User: The target is the copper chaperone PCu(A)C from Pseudomonadota.

Target sequence: MSAHDFLLPRLRYHLVLNARRLVIACCGLLICSRPGIAHEYYAKQFVLIHPWTEPTEPGQTDARVHFRLESITGPDRLLGASFPFRAREVELRAGPDDAVPALTAIDISPGERFEFVPSGVHLLIKGLTEPLSADRSYPLVLRFESSGTLVVMMSMSGVD

Starting minibinder: SDEEARFIIRMFEKILDTVKEAREEVDDEEWEEYAKKVRPFAKAVYDNVIDYMSPENQKELRRIYDEIMDAAKQR

Computed backbone of the complex, before any changes:
Amino acid sequence: MSAHDFLLPRLRYHLVLNARRLVIACCGLLICSRPGIAHEYYAKQFVLIHPWTEPTEPGQTDARVHFRLESITGPDRLLGASFPFRAREVELRAGPDDAVPALTAIDISPGERFEFVPSGVHLLIKGLTEPLSADRSYPLVLRFESSGTLVVMMSMSGVD
Amino acid sequence: SDEEARFIIRMFEKILDTVKEAREEVDDEEWEEYAKKVRPFAKAVYDNVIDYMSPENQKELRRIYDEIMDAAKQR
């Protein structure tokens, strides 16, 4: 048996996997077994899981966004985010202390898991023009250096 | 803003291209799983943004959205 026979099945696998990854990364589309709100978004370098924010209280014009990255196969950087039509800007935050300046990027290292949690790095939506309602989801745009632009639907609860 | 609207339109154009490519590249089982998730995602984004757009941008996004939904139907 030659090494060539081994390469042919692997080449077909790479073509199928590359097409699937291209489709997923281009659109931030998900493979999820549950009906309803999507919790997993497959990208070139990772899987983005369970993007969420909380509904706003009366008068509240900001909101924090959390999610996790899993199966991180290569380095990447989150360069920015936006909340189209509904917010002035989205900041990258190093932690909950608003006195610390916003980050220009968040470095993502290869590994099993990287979490955007309230006590750590996360996103801050600022200048909301409308309240965020608990009974719906909202699209968020994320710009990654290597994985490109992802659009994800944020759920309104951190409970999985 | 008009810039945000054009960004969403370009994103939907990329979704359409990706759906067409996937339709040709993956087997029926993978296609069914993919298409079943694309339609509700595209609808959710569309429903969240369409009312913020000018009539011209609404017309363009609606055209592309309809093409996505047609392309994402079962084979």

Model: Every structure and outcome here is a computational prediction, with nothing measured in an assay.

User: Is binding lower or higher after I8Y + T18A + V49M?

Model: Far lower, by prediction. In binder helix 1, Tyr8 rests on the target's Pro84 and Phe85, where Ile8 only grazes Pro84, while Ala18 gives up threonine's packing on target Cys27. In helix 2, Met49 keeps valine's contact with target Phe85 and adds Pro139. The binder shifts, and no single replacement can be blamed.

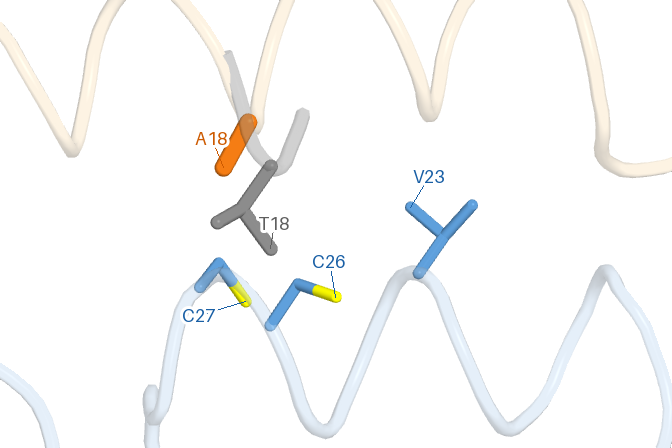
T18A, with the old side chain gray, the new one orange, and target Val23, Cys26 and Cys27 blue. Dashes in these pictures mark polar contacts in a single prediction; some don't hold up in repeat predictions, and the text doesn't count them.

User: Is the A5I mutant a gain or a loss?

Model: A large predicted loss. Ala5, in helix 1, lies against target Phe85, and with isoleucine there the binder has no reliable placement. The branched side chain probably needs more room than this spot offers.

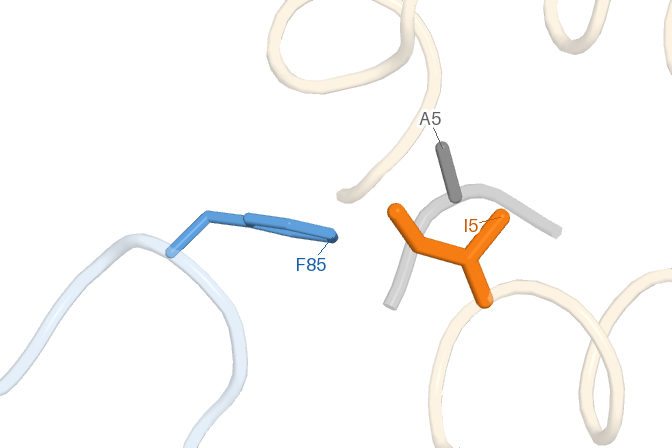
A5I beside target Phe85.

User: Does S1I + A22M + E30R improve binding, or is it a liability?

Model: It's a serious liability in the model. At the binder's N-terminus, Ile1 packs against target Phe85, which serine only brushes. Positions 22 and 30, in helices 1 and 2, make no lasting target contact before or after. The binder moves, but these contacts don't explain the loss.

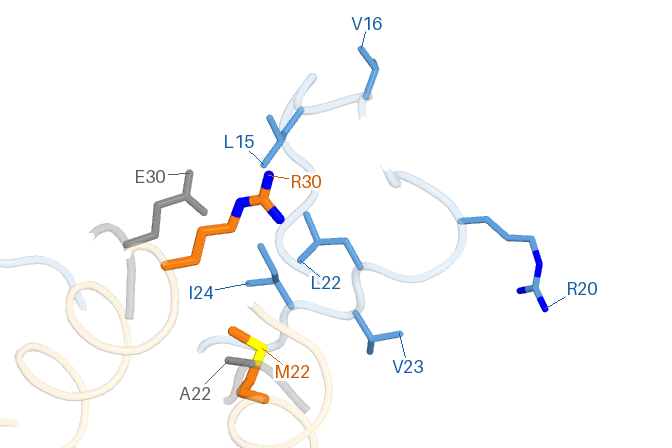
E30R and A22M near target Leu15, Arg20 and Ile24.

User: Is binding lower or higher after M11Y?

Model: Predicted binding is higher, and this mutant becomes the parent sequence. Met11, in helix 1, packs on Val151 in a target strand. As the binder repositions, Tyr11 keeps that contact and adds hydrogen bonds to the backbones of target Cys27 and Val151. Pairing a hydrophobic ring with a hydroxyl likely lets it serve both roles.

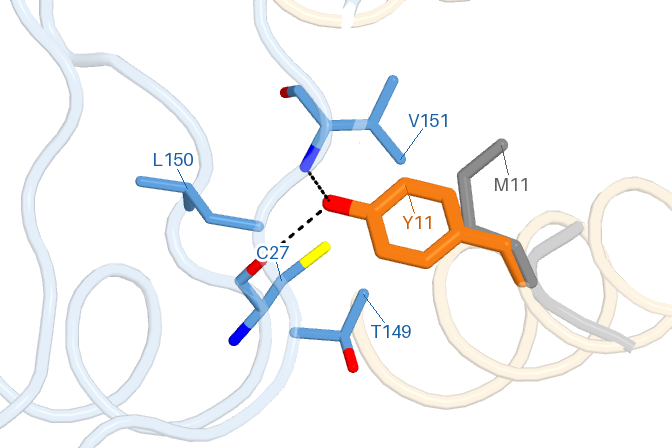
M11Y with target Cys27, Thr149, Leu150 and Val151.

User: Is L61F a gain or a loss?

Model: Seemingly a wash in the prediction. Neither side chain at this helix 3 position holds a contact with the target. Elsewhere, binder Ile8 gains packing on target Pro84 and Phe85, while binder Phe7 loses target Val151. The parent sequence keeps leucine.

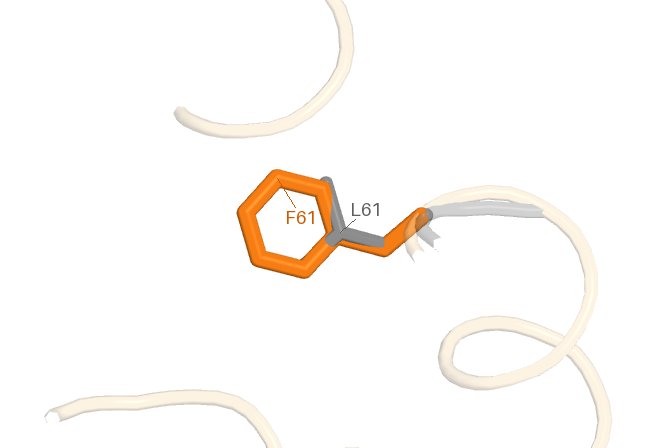
L61F, with no target residue near enough to draw.

User: Does T18K + E30D + M53R help, or is it a liability?

Model: It's a major predicted liability, leaving no dependable model of the complex. In the parent sequence, Thr18 packs on target Cys27, Glu30 skims target Ala19, and Met53, in the loop after helix 2, rests on target Phe85. Placing positive charges at those packing sites may be costly, though neither is tested alone.

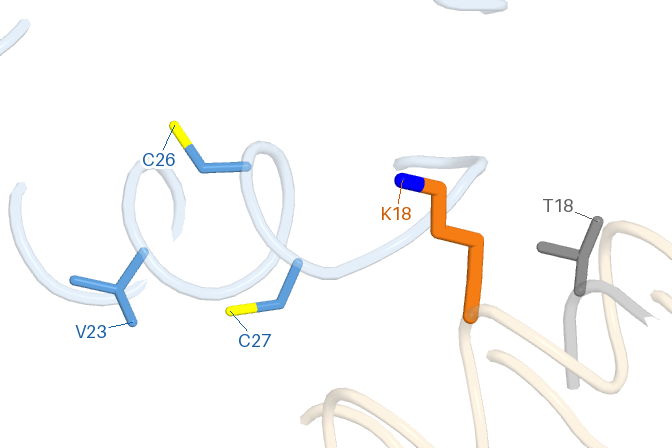
T18K near target Val23, Cys26 and Cys27.

User: Is binding lower or higher after F7H + Y11K + T18V?

Model: Much lower, as computed, with no trustworthy placement. These helix 1 replacements alter Phe7, which covers target Val141, Thr149 and Val151, along with Tyr11 and the Thr18 contact to target Cys27. Losing the tyrosine's ring and hydroxyl is a plausible cause, but the effects can't be separated.

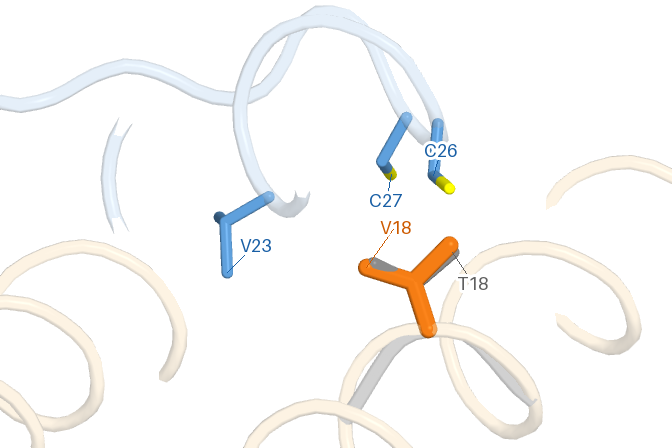
T18V near target Val23, Cys26 and Cys27, with the mutant laid onto the parent's pose.

User: Is F7L + K37L + N48L a gain or a loss?

Model: A heavy predicted loss, and the binding arrangement is uncertain. Besides losing the Phe7 ring, the binder loses polar groups in helix 2. Lys37 hydrogen-bonds to the backbone of target Cys32, and the Asn48 side chain to target Arg136 and the Ser137 backbone. Leucine's side chain cannot make such bonds, which may contribute.

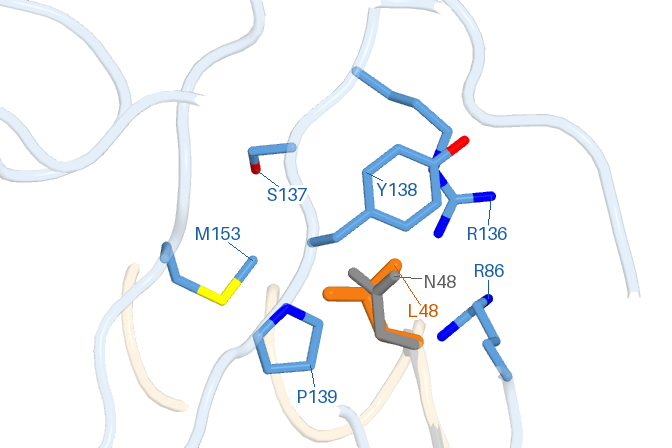
N48L among target Arg86, Arg136, Ser137 and Pro139, with the mutant overlaid on the parent's pose.

User: Does T18D improve binding, or is it a liability?

Model: Neither; it's predicted to be neutral. Asp18 packs on target Cys26 instead of Cys27, suggesting that threonine's particular contact is dispensable. The parent sequence stays.

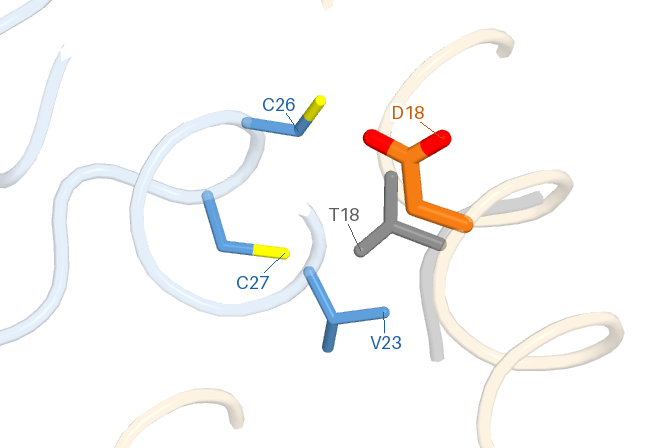
T18D beside target Val23, Cys26 and Cys27.

User: Is binding lower or higher after F7V + A44G + R75K?

Model: Higher in the model, making this the new parent sequence. Val7 only grazes target Val141 and Thr149, and in helix 2 Gly44 largely gives up alanine's contact with target Met153. The C-terminal position 75 stays free of lasting contacts. Meanwhile, binder Tyr11 gains target Thr149 and Leu150, and binder Phe41 gains target Val152. Smaller neighbors may let these rings settle against the strand, although no replacement earns individual credit.

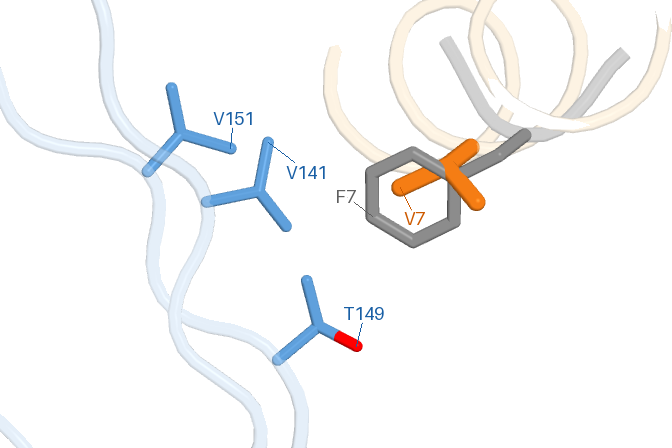
F7V facing target Val141, Thr149 and Val151.

User: Is E4D + K14L + E30D a gain or a loss?

Model: Apparently neither, by prediction. In helix 1, Asp4 preserves glutamate's packing on target Pro84 and Phe85 and its hydrogen bond to the Phe85 backbone. Leu14 trades lysine's contact with target Cys27 for target Leu7, and Asp30 remains marginal. The binder shifts, with its Val7 gaining target Val141 and its Lys37 losing target Leu30 and Ile31. Nothing is carried forward.

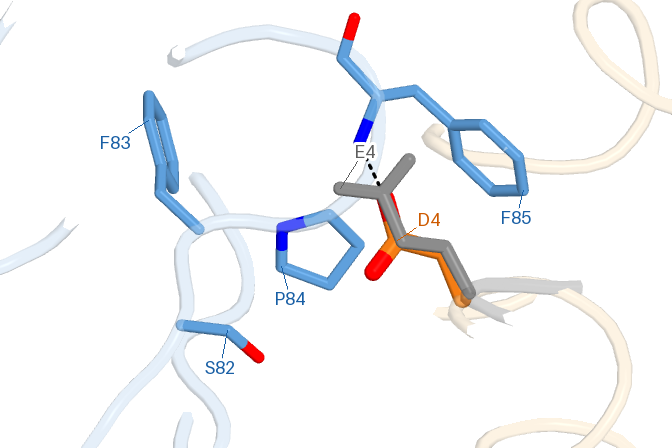
E4D beside target Phe83, Pro84 and Phe85.

User: Does T18N + E21K + E30D help, or is it a liability?

Model: It's neutral, as modelled. Asn18 packs on target Cys27, which threonine now only brushes. Lys21, also in helix 1, loses glutamate's faint contact with target Arg20, while Asp30 forms a salt bridge to that arginine. The parent sequence is unchanged.

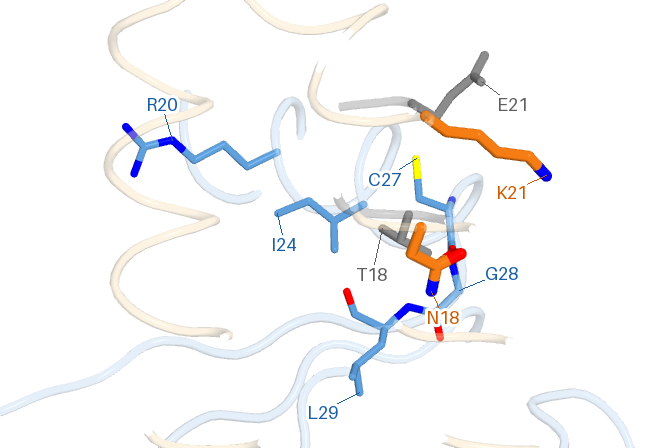
T18N and E21K near target Arg20, Ile24 and Cys27.

User: Is binding lower or higher after I8L?

Model: Essentially the same in the prediction. Ile8 skims target Pro84 and Val141, whereas leucine packs on Pro84 and Phe85. The extra hydrophobic contact brings no evident benefit, so isoleucine stays.

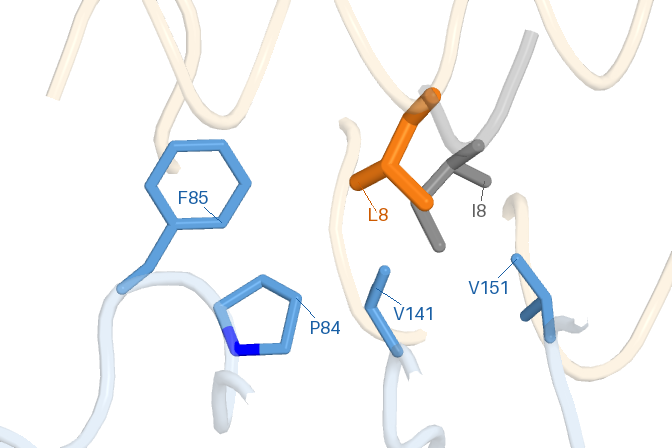
I8L with target Pro84, Phe85, Val141 and Val151.

User: On the current parent sequence, is T18D a gain or a loss?

Model: A predicted wash, and it isn't kept. Asp18 packs on target Cys27, where threonine only grazes Ile24 and Cys27. This position seems to accept small polar side chains without rewarding them.

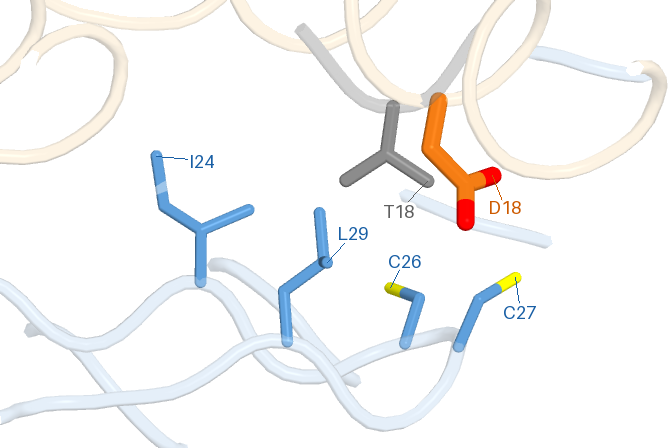
T18D near target Ile24, Cys26, Cys27 and Leu29.

User: Does D27S improve binding, or is it a liability?

Model: Neither, according to the model. Binder position 27 lies in the loop between helices 1 and 2, with no persistent target contact either way, so its charge probably matters little. Aspartate stays.

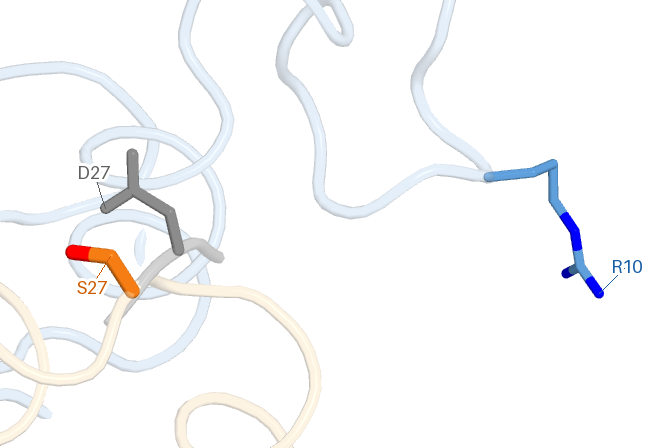
D27S with target Arg10.

User: Is binding lower or higher after E30D alone?

Model: Predicted binding is about the same. Glu30 has only a faint contact with target Arg10, while Asp30 forms a salt bridge with target Arg20. Such peripheral charge pairs may add little because water competes for both partners. The parent sequence keeps glutamate.

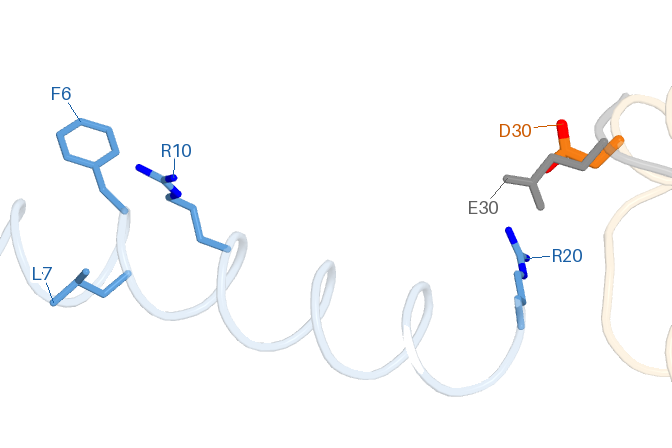
E30D near target Arg10 and Arg20.

User: Is E30V + F41A + N48D a gain or a loss?

Model: A large computed loss. Binder Phe41, in helix 2, packs against target Leu30, Tyr41, Val151, Val152 and Met153, but alanine reaches only Ile31. Asp48 swaps asparagine's hydrogen bonds for salt bridges to target Arg86 and Arg136, and Val30 makes no stable contact. The binder shifts, bringing its Lys37 near the similarly charged target Arg20 and its Val45 off target Pro139. The salt bridges don't rescue this mutant, and the missing ring is a likely contributor.

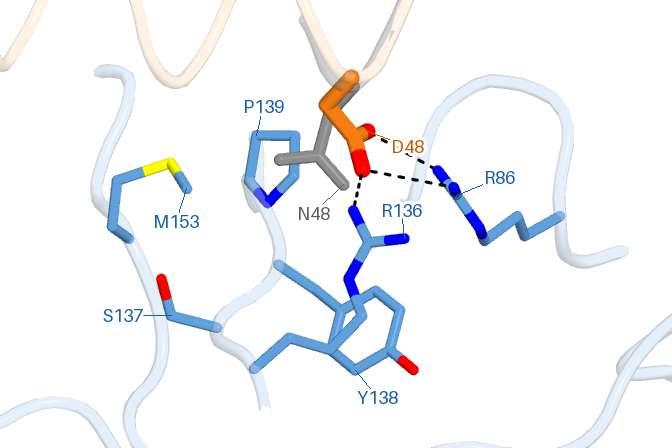
N48D among target Arg86, Arg136, Ser137 and Pro139.

User: Does E30Q + F41L + N48Y help, or is it a liability?

Model: It's a severe predicted liability. Leu41 packs only on target Leu29, and Gln30 just brushes target Ala19. Tyr48 lies against target Arg86, Tyr138 and Pro139 and bonds to the Pro84 backbone, but asparagine's hydrogen bonds disappear. Binder Tyr11 also loses target Thr149 and Leu150, and binder Val45 loses Pro139. Either position 41 or 48 could plausibly drive the loss.

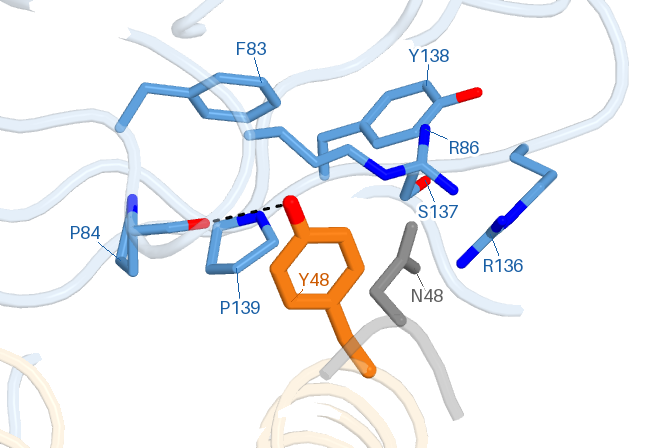
N48Y with target Pro84, Arg86, Tyr138 and Pro139.

User: Is binding lower or higher after F41M?

Model: Lower, by prediction, so the parent sequence stands. Methionine keeps target Leu30 and Val151 and adds Leu29, but loses target Tyr41, Val152 and Met153. Binder Ile15 also gains Leu29, without making up the difference. A broad aromatic ring seems to fill this hydrophobic site better than a flexible chain, consistent with the alanine and leucine mutants.

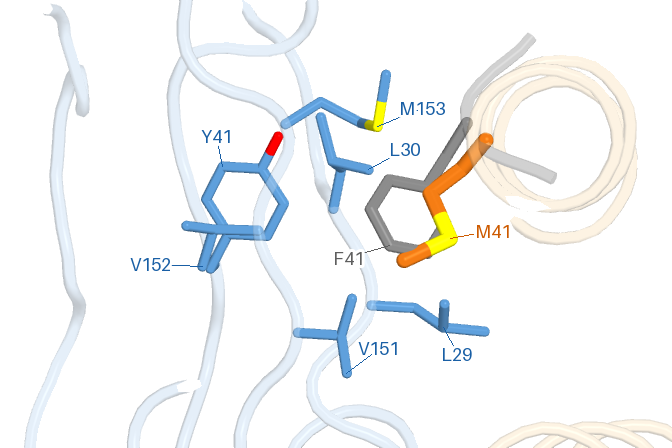
F41M among target Leu29, Leu30, Tyr41, Val151 and Met153.

User: Which design is best overall?

Model: The one carrying F7V + M11Y + A44G + R75K. Its interface is modelled with confidence, and its predicted binding is far better than the starting design's.

Final sequence: SDEEARVIIRYFEKILDTVKEAREEVDDEEWEEYAKKVRPFAKGVYDNVIDYMSPENQKELRRIYDEIMDAAKQK

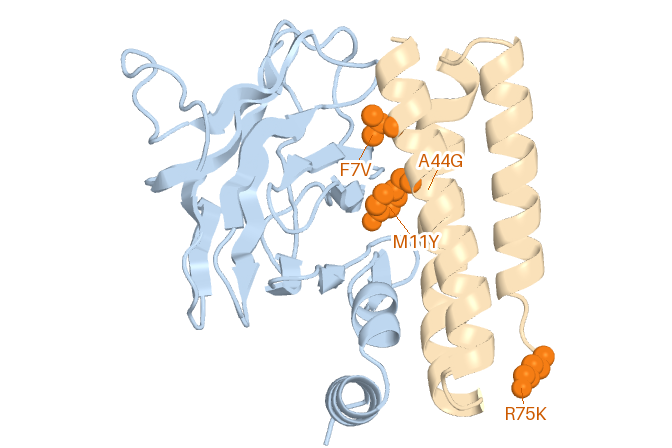
The final complex, with the target pale blue, the binder pale orange, and side chains that differ from the start as orange spheres.

User: What does this target want from a binder?

Model: The predictions favor aromatic side chains against the target strand from Thr149 to Met153. Binder Tyr11 combines packing with a backbone hydrogen bond, and binder Phe41 spans that strand and target Leu30 and Tyr41. These positions have the clearest support from single replacements. Small residues at binder positions 7 and 44 accompany an improvement, though only as part of a combination.

Target Phe85 is the other hub, surrounded by binder Glu4, Ala5, Val49, Tyr52 and Met53. The models favor a small side chain at position 5 and accept either acidic residue at position 4. Nearby, binder Asn48 hydrogen-bonds to target Arg86, Arg136 and Ser137, binder Tyr52 bonds to target Glu130, and binder Val45 packs on target Pro139 and Met153. Keeping asparagine at 48 looks prudent, although it is never replaced alone.

The predictions argue against bulk at binder position 5 and against removing the rings at 11 or 41. They offer little reward for the extra packing tried at 8 and 18, or for a peripheral salt bridge from 30.